The target is a protein from Bacillota, annotated as a group-specific protein.

Target sequence: MKKFYIASSLKNVENVKYVIDQLKGMGFIHSYDWTQNDKVTSIDQMRDIGRKEMAAVKKSNFIVVLLPAGKGSHIELGIALGNSIKTYLYSPNDEVNDIEKTSVFYHQDGVHKCKGTLEELIQYIRKDQESVGC

The starting design is a 69-residue minibinder: HPYGGFSQRLFMYLKDYVYDKADEAKEKGLSWEEFKKIMLKEGEKSDDLKKFFEHFEDNIKWYTQNPYR

Structure prediction before any mutation:
Amino acid sequence: MKKFYIASSLKNVENVKYVIDQLKGMGFIHSYDWTQNDKVTSIDQMRDIGRKEMAAVKKSNFIVVLLPAGKGSHIELGIALGNSIKTYLYSPNDEVNDIEKTSVFYHQDGVHKCKGTLEELIQYIRKDQESVGC
Amino acid sequence: HPYGGFSQRLFMYLKDYVYDKADEAKEKGLSWEEFKKIMLKEGEKSDDLKKFFEHFEDNIKWYTQNPYR
């Protein structure tokens, strides 16, 4: 069973929850659901969450990065790239192609870009994953 | 639906506005209750803002109680 991780901003939680529900409905396993984390009040809790997130990325068969995303999500993108883990990079707009907003890391092999609606992202992932397996 | 009945464009605008206000409140040391009161008052002047805040309140609250990623 293939595992996935979602990297995004906490400000993007509505989109994250939708994508989680859709991917689980397709039979994928969510590696770590940070949207369910309780209030964090200590550096020790931060350290524990970071360990769980790094491990979750590394054990995933693919990750989804939902733009807009924060610094932690971009670190997670870097972990995925460094471990040759397939990345679906989503934006509702064309910011990935805007020199003032883009990142060199968005344009690496293994990054599969999708622009548009969340429904279009889900269909893209479904089709791409079907072409790889049964 | 992920947009709570809003168009994608309006949803993104309202999301950016509300979450920026949440960041401002957090920087000022406001409690959730103080922030909610401000947003409800602003919602009296904007039906879209009122509907957005009411629909996504739990997510916004959760955001204010977690560290930035």
């Amino acid at each position: 069973m293939k595992k996935f991780y979602i990297a995004s901003s906490l400000k993007n939680v509505e989109n994250v929850k939708y994508v989680i529900d859709q991917l689980k409905g397709m039979g994928f396993i969510h590696s770590y659901d940070w949207t369910q984390n309780d209030k964090v009040t200590s550096i020790d809790q931060m350290r524990d969450i970071g360990r769980k997130e790094m491990a979750a990325v590394k054990k995933s068969n693919f990750i989804v990065v939902l733009l807009p995303a924060g610094k932690g999500s971009h670190i997670e993108l870097g972990i995925a790239l460094g471990n040759s883990i397939k990345t679906y990079l989503y934006s509702p707009n064309d910011e990935v192609n805007d020199i003032e907003k883009t990142s060199v890391f968005y344009h690496q092999d293994g990054v599969h870009k999708c622009k548009g609606t969340l429904e279009e992202l889900i269909q893209y992932i479904r089709k791409d994953q079907e072409s790889v397996g049964c | 639906h992920p947009y709570g009945g809003f168009s994608q464009r309006l949803f993104m605008y309202l999301k950016d506005y509300v979450y920026d206000k949440a960041d401002e409140a957090k920087e000022k040391g406001l409690s959730w209750e103080e922030f909610k009161k401000i947003m409800l008052k602003e919602g009296e002047k904007s039906d879209d803002l009122k509907k957005f805040f009411e629909h996504f309140e739990d997510n916004i609250k959760w955001y204010t109680q977690n560290p930035y990623r």

The site includes the target's loop from Ser8 to Asn12 and the helix after it, which carries Val13, Glu14, Asn15 and Tyr18. It extends to Pro92 and Leu118, and to Trp34, Glu53 and Glu76. The structures and all effects on binding described here are computed predictions, not measurements. Each variant is built on the best design so far, the incumbent, and compared with it.

Problem: What does K51R do in the binder's third helix?

Solution: The variant ranks about the same, and the starting design remains the incumbent. Neither lysine nor arginine keeps a steady contact with the target here, which probably explains the indifference.

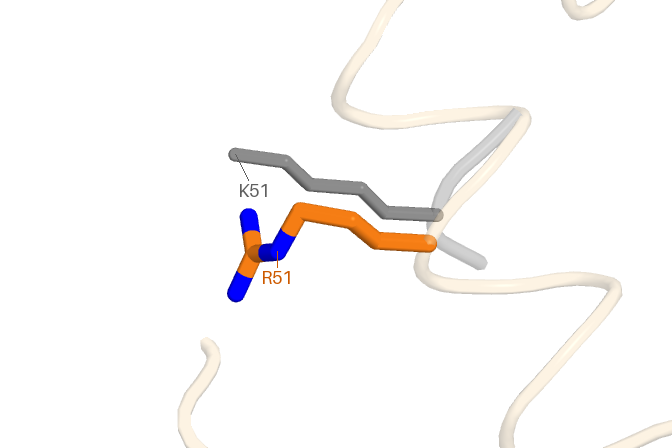
K51R, with the old side chain gray and the new one orange; target residues are blue in close-ups, but none is near enough to appear here. Throughout, dashed lines are the polar contacts of just the one model drawn; a bond that most other predictions lack is treated as absent in the text.

Problem: How does M12F/F56R/T64V fare?

Solution: It is predicted to bind better and becomes the incumbent. Binder Phe56 merely rested against target Glu14, whereas Arg56 also forms a salt bridge with it. Binder Phe12 lies on target Pro92, as the methionine did, and position 64 makes no lasting contact either way. Elsewhere, binder Pro2 gains contact with target Glu14 and Asn15, while binder Asp20 loses its salt bridge to target Lys11. Pairing arginine with a carboxylate is a plausible source of the gain, but this variant cannot separate the three mutations.

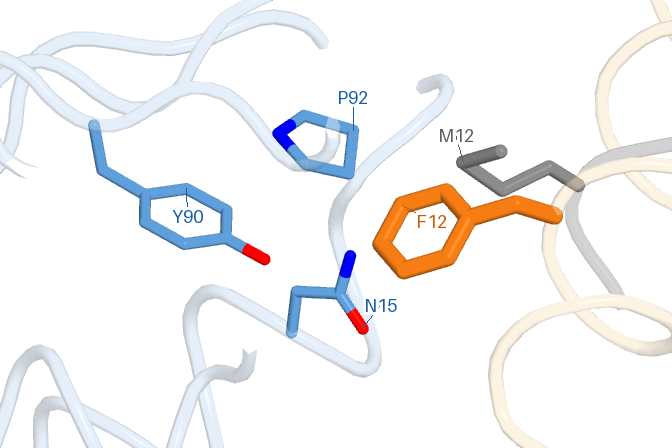
M12F, with target Asn15, Tyr90 and Pro92.

Problem: What follows from P2Y/W62S/N66G?

Solution: The design ranks far lower and is dropped. In the incumbent, binder Pro2 nestles among target Glu14, Asn15, Tyr18 and Leu118, binder Trp62 covers target Leu10 and Thr35, and binder Asn66 meets target Leu10 and Lys39. The variant cannot be placed reliably on the target, so its contacts are unknown. Losing tryptophan's broad nonpolar face could be costly, though any of the three mutations may be responsible.

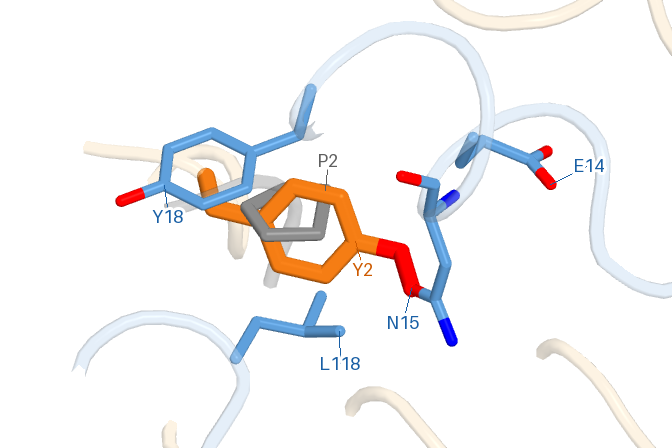
P2Y, with target Glu14, Asn15, Tyr18 and Leu118.

Problem: What is the effect of F12I in the binder's first helix?

Solution: Predicted binding is essentially unchanged, so Phe12 stays. Isoleucine sits against target Pro92 as phenylalanine does, suggesting that a nonpolar side chain can cover the proline without being aromatic.

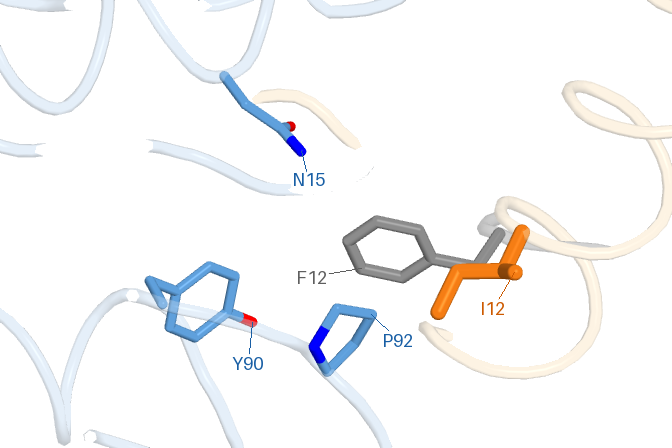
F12I, with target Asn15, Tyr90 and Pro92.

Problem: How does R56Y compare with the incumbent?

Solution: It is expected to be a weaker binder, and Arg56 is kept. Tyrosine still lies against target Glu14 but, being neutral, cannot form the salt bridge, which probably accounts for part of the decline. Binder Pro2 also loses touch with target Glu14 and Asn15.

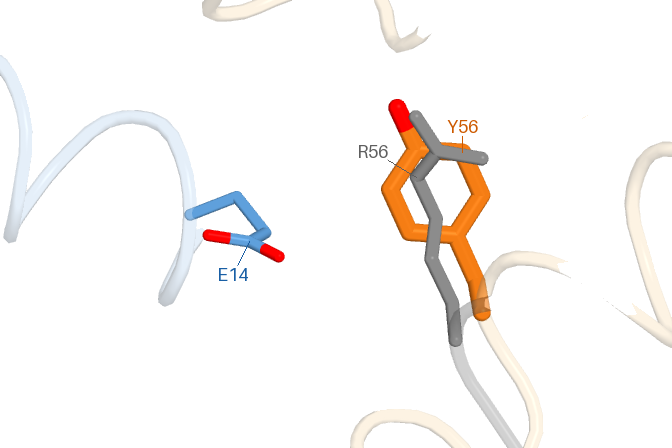
R56Y beside target Glu14.

Problem: What happens with F11Y in the first helix?

Solution: By the model, this variant is more likely to bind, and it takes over as the incumbent. Binder Phe11 only grazed target Asn15, whereas Tyr11 hydrogen-bonds to both Glu14 and Asn15. The added hydroxyl appears to give the ring a way to engage this polar patch, outweighing a lost hydrogen bond from binder Asn59 to target Glu14.

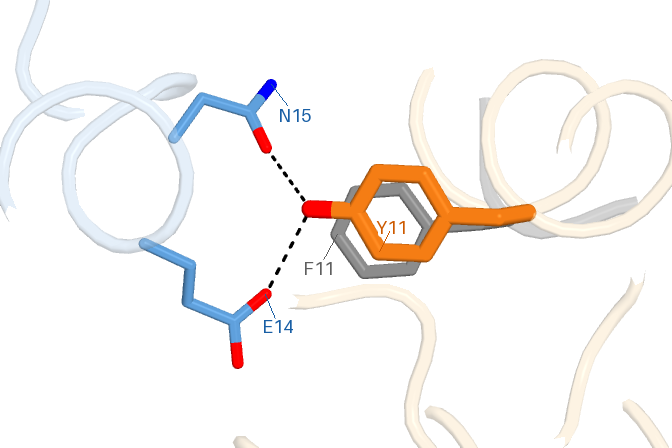
F11Y, with target Glu14 and Asn15.

Problem: Where does N59S, in the third helix, leave the design?

Solution: It ranks lower, so Asn59 stays. The asparagine fits against target Val13, while serine scarcely reaches Val13 or Glu14. The smaller side chain probably leaves this part of the interface underfilled.

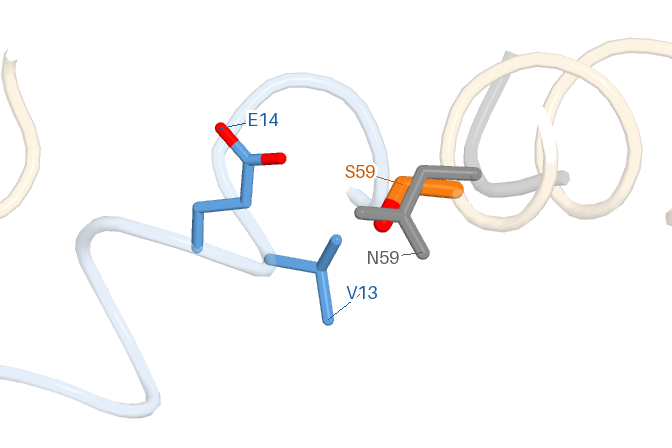
N59S, with target Val13 and Glu14.

Problem: What comes of R56D/N66S/Y68I?

Solution: The variant is predicted to bind far worse and is discarded. Binder Asp56 puts a negative charge beside target Glu14, replacing a salt bridge with likely repulsion. In the binder's tail, Ser66 gives up the asparagine's contact with target Leu10. Binder Tyr68 lay against target Val40, Met46, Ile49 and Glu53 and hydrogen-bonded to Glu53, but Ile68 holds none of these contacts. Each loss could contribute.

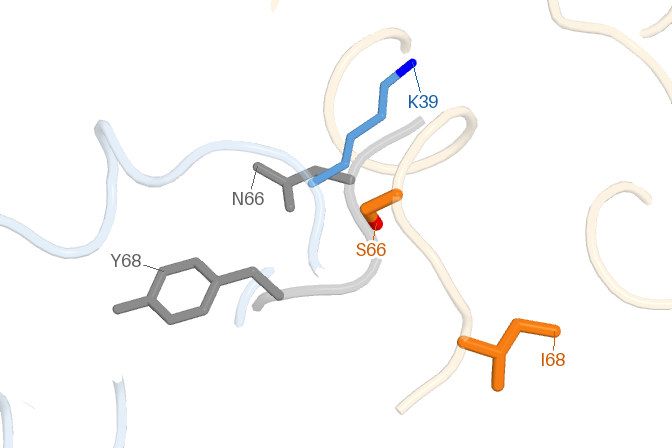
Y68I and N66S near target Lys39, with the old binder laid onto the new pose.

Problem: How does the design respond to Y11G?

Solution: A much weaker binder is expected, and Tyr11 is retained. With no side chain, glycine forfeits the hydrogen bonds to target Glu14 and Asn15, and its flexibility may also loosen the first helix. Binder Asn59 regains its hydrogen bond to target Glu14, apparently without making up the difference.

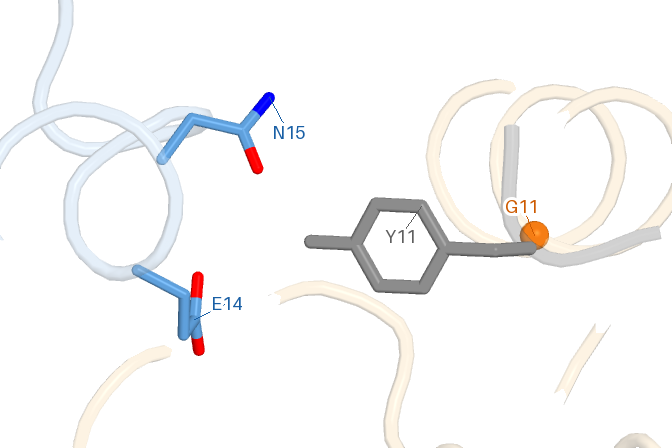
Y11G, with target Glu14 and Asn15.

Problem: What does Q8Y do in the first helix?

Solution: It ranks higher and is carried forward as the incumbent. Binder Gln8 touched target Thr117 and hydrogen-bonded to the backbone of Gly116. Tyr8 keeps only the Thr117 contact, so its own contacts do not explain the gain. However, binder Tyr3 now hydrogen-bonds to target Glu119 and the backbone of Leu118. The larger ring may help indirectly, by settling the binder's N-terminal loop against the target.

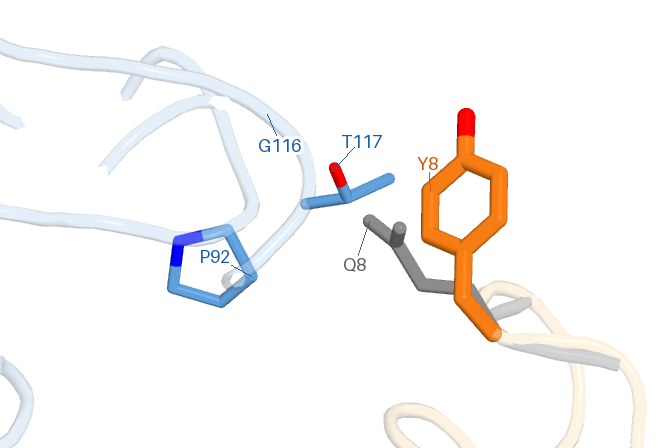
Q8Y, with target Pro92, Gly116 and Thr117.

Problem: How does Y8Q/K15S/R56F fare?

Solution: The model finds it far less likely to bind, and the incumbent stands. Binder Gln8 recovers its bond to target Gly116, but binder Tyr3 loses its bonds to target Leu118 and Glu119. Binder Lys15 touched and hydrogen-bonded to target Asn12, whereas Ser15 only brushes target Lys11. Target Glu14 stays in contact with binder Phe56, yet loses both the salt bridge and the hydrogen bond from binder Tyr11. With so many polar links gone together, no single mutation can be blamed.

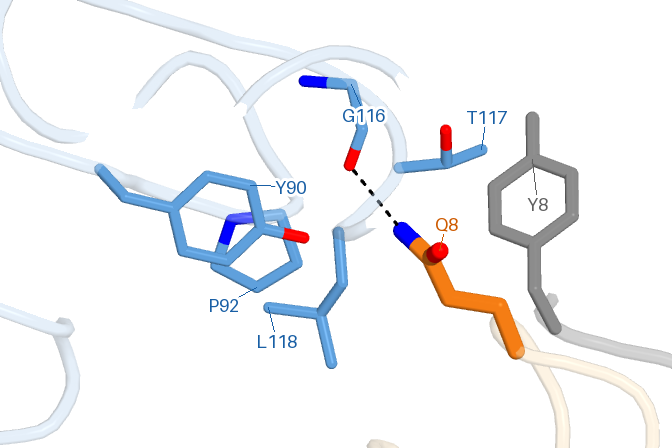
Y8Q, with target Tyr90, Pro92, Gly116, Thr117 and Leu118.

Problem: What is the effect of Y63I in the third helix?

Solution: The variant ranks far lower, so Tyr63 remains. The tyrosine lies across target Leu10 and Lys11, and with isoleucine no dependable arrangement of the complex emerges. A long, flat ring may cover the leucine and the lysine's hydrocarbon stem in a way that a short, branched side chain cannot.

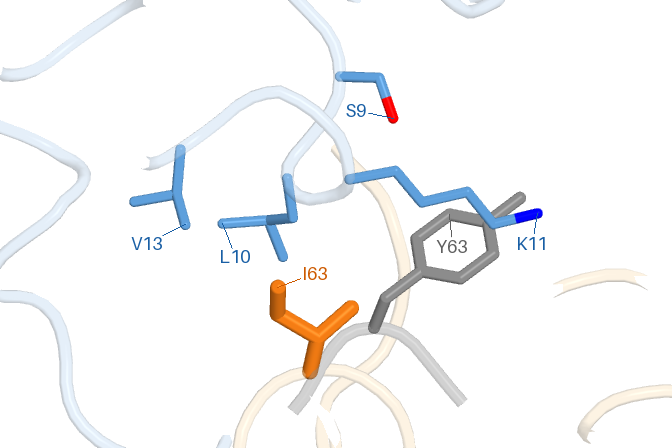
Y63I, with target Ser9, Leu10, Lys11 and Val13.

Problem: What happens with R56K?

Solution: Binding is predicted to be far worse, and Arg56 stays. Arginine forms a salt bridge with target Glu14, while the lysine variant is placed too uncertainly for its contacts to be read. Positive charge alone seems insufficient. Arginine's longer reach and flat guanidinium group, which can engage both carboxylate oxygens, may be what matters.

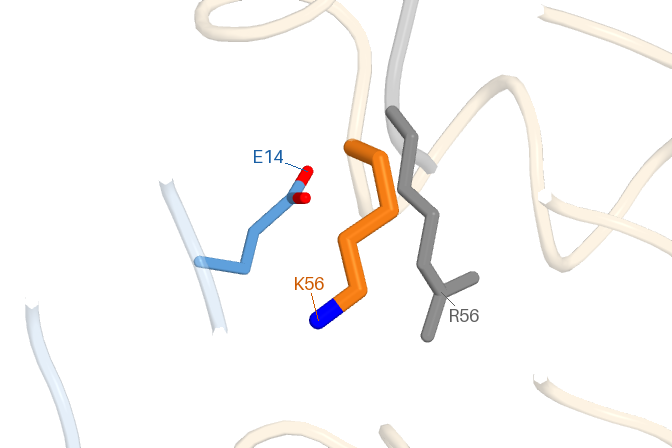
R56K beside target Glu14.

Problem: What does Y68M do in the binder's tail?

Solution: It is expected to make a weaker binder and is not adopted. Methionine keeps the contacts with target Val40 and Met46, but loses those with Ile49 and Glu53, including the hydrogen bond. Neighbouring binder Arg69 also loses hydrogen bonds to target Ser9, Leu10 and Ser73. Tyrosine seems suited to this mixed surface, offering a ring to the nonpolar residues and a hydroxyl to the acid, and it may steady the tail.

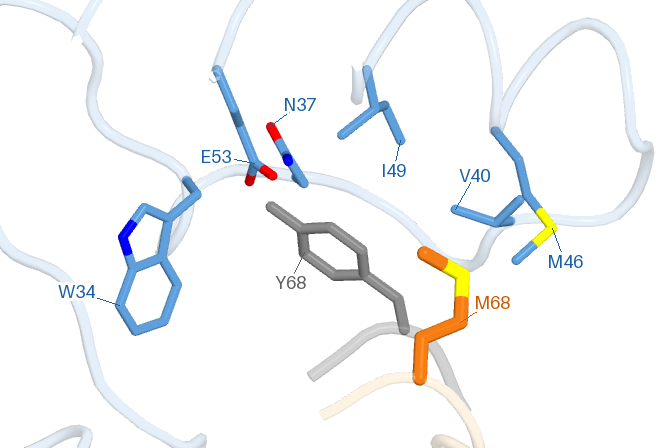
Y68M, with target Trp34, Asn37, Val40, Met46, Ile49 and Glu53.

Problem: How does F12E/Q65V/P67Y compare?

Solution: It ranks far below the incumbent and is set aside. Binder Glu12 leaves target Pro92, which Phe12 covered, and just skims Asn15. Binder Val65 grazes target Lys39 as the glutamine did, and binder Tyr67 loses the proline's faint contact with target Val40. The binder seems to shift, as its Pro2 parts from target Glu14, Asn15 and Leu118 while its Tyr19 picks up target Val13 and Glu14. A charge at a nonpolar contact or a tail loosened by losing proline could each play a part.

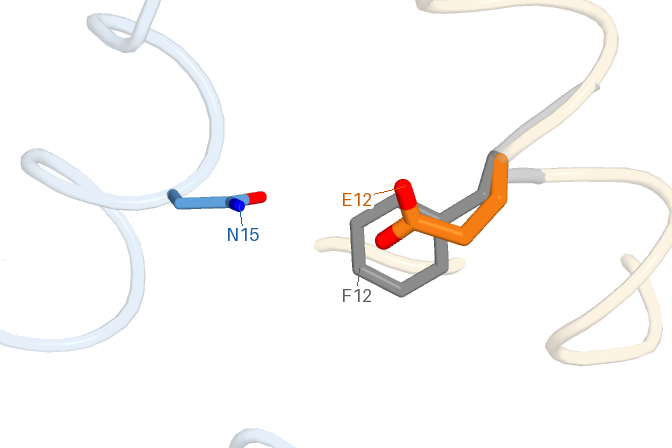
F12E near target Asn15, with the old binder laid onto the new pose.

Problem: What follows from Q65H in the third helix?

Solution: By the model, the design is much less likely to bind, so Gln65 is kept. Both side chains only brush target Lys39, leaving the size of the drop unexplained locally. The effect may be indirect: binder Tyr3 loses its hydrogen bond to target Glu119, and binder Lys15 and Tyr68 lose their packing against target Asn12 and Glu53, respectively.

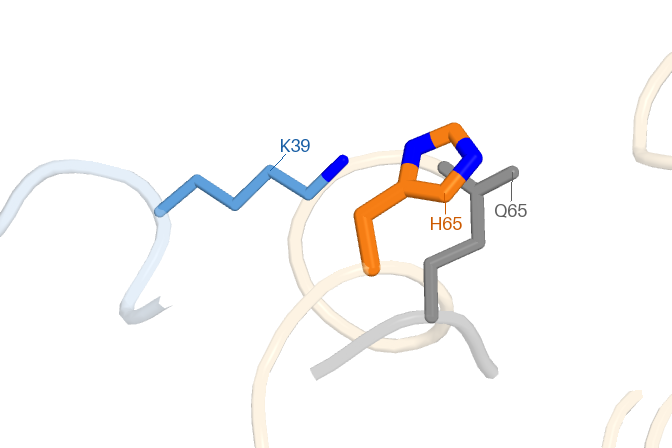
Q65H beside target Lys39.

Problem: Where does F12H leave the design?

Solution: It is predicted to bind worse, and Phe12 stays. Histidine still rests on target Pro92, but its more polar ring is probably a poorer partner for proline than phenylalanine or isoleucine is. The hydrogen bond from binder Tyr3 to target Glu119 also goes, as does the packing of binder Lys15 against target Asn12.

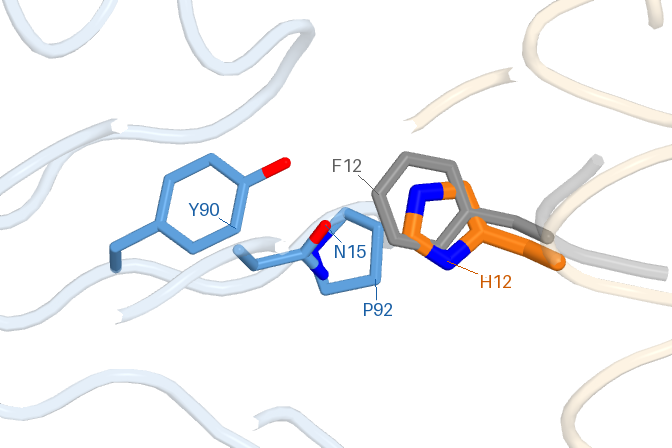
F12H, with target Asn15, Tyr90 and Pro92.

The best design overall carries Q8Y/F11Y/M12F/F56R/T64V. It ranks far higher than the start, and its interface is predicted with confidence.

Final sequence: HPYGGFSYRLYFYLKDYVYDKADEAKEKGLSWEEFKKIMLKEGEKSDDLKKFFEHREDNIKWYVQNPYR

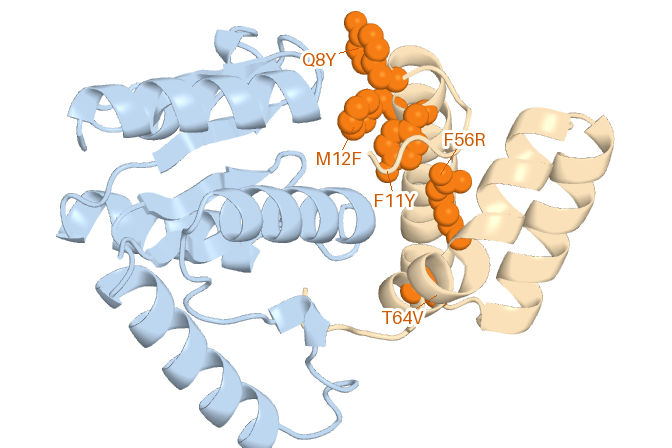
The final complex, with the target pale blue, the binder pale orange and the side chains that differ from the start as orange spheres.

Against this target, the predictions favor a binder that meets target Glu14 with arginine at position 56 and tyrosine at 11, the latter also bonding to target Asn15. They favor a nonpolar side chain at 12 over target Pro92, and tyrosine at 8 beside target Thr117. In the third helix, they prefer Asn59 against target Val13 and Tyr63 across target Leu10 and Lys11, and in the tail, Tyr68 spanning target Val40, Met46, Ile49 and Glu53. Binder Pro2, Trp62 and Arg69 also carry the modelled interface, the last pairing with target Glu53 and Glu76, though none is tested alone.

The predictions argue against replacing binder Arg56, even with lysine, shrinking the side chains at 11, 59 or 63, putting a polar residue at 12, or removing the ring and hydroxyl at 68. They also disfavor histidine at 65, although that position hardly meets the target.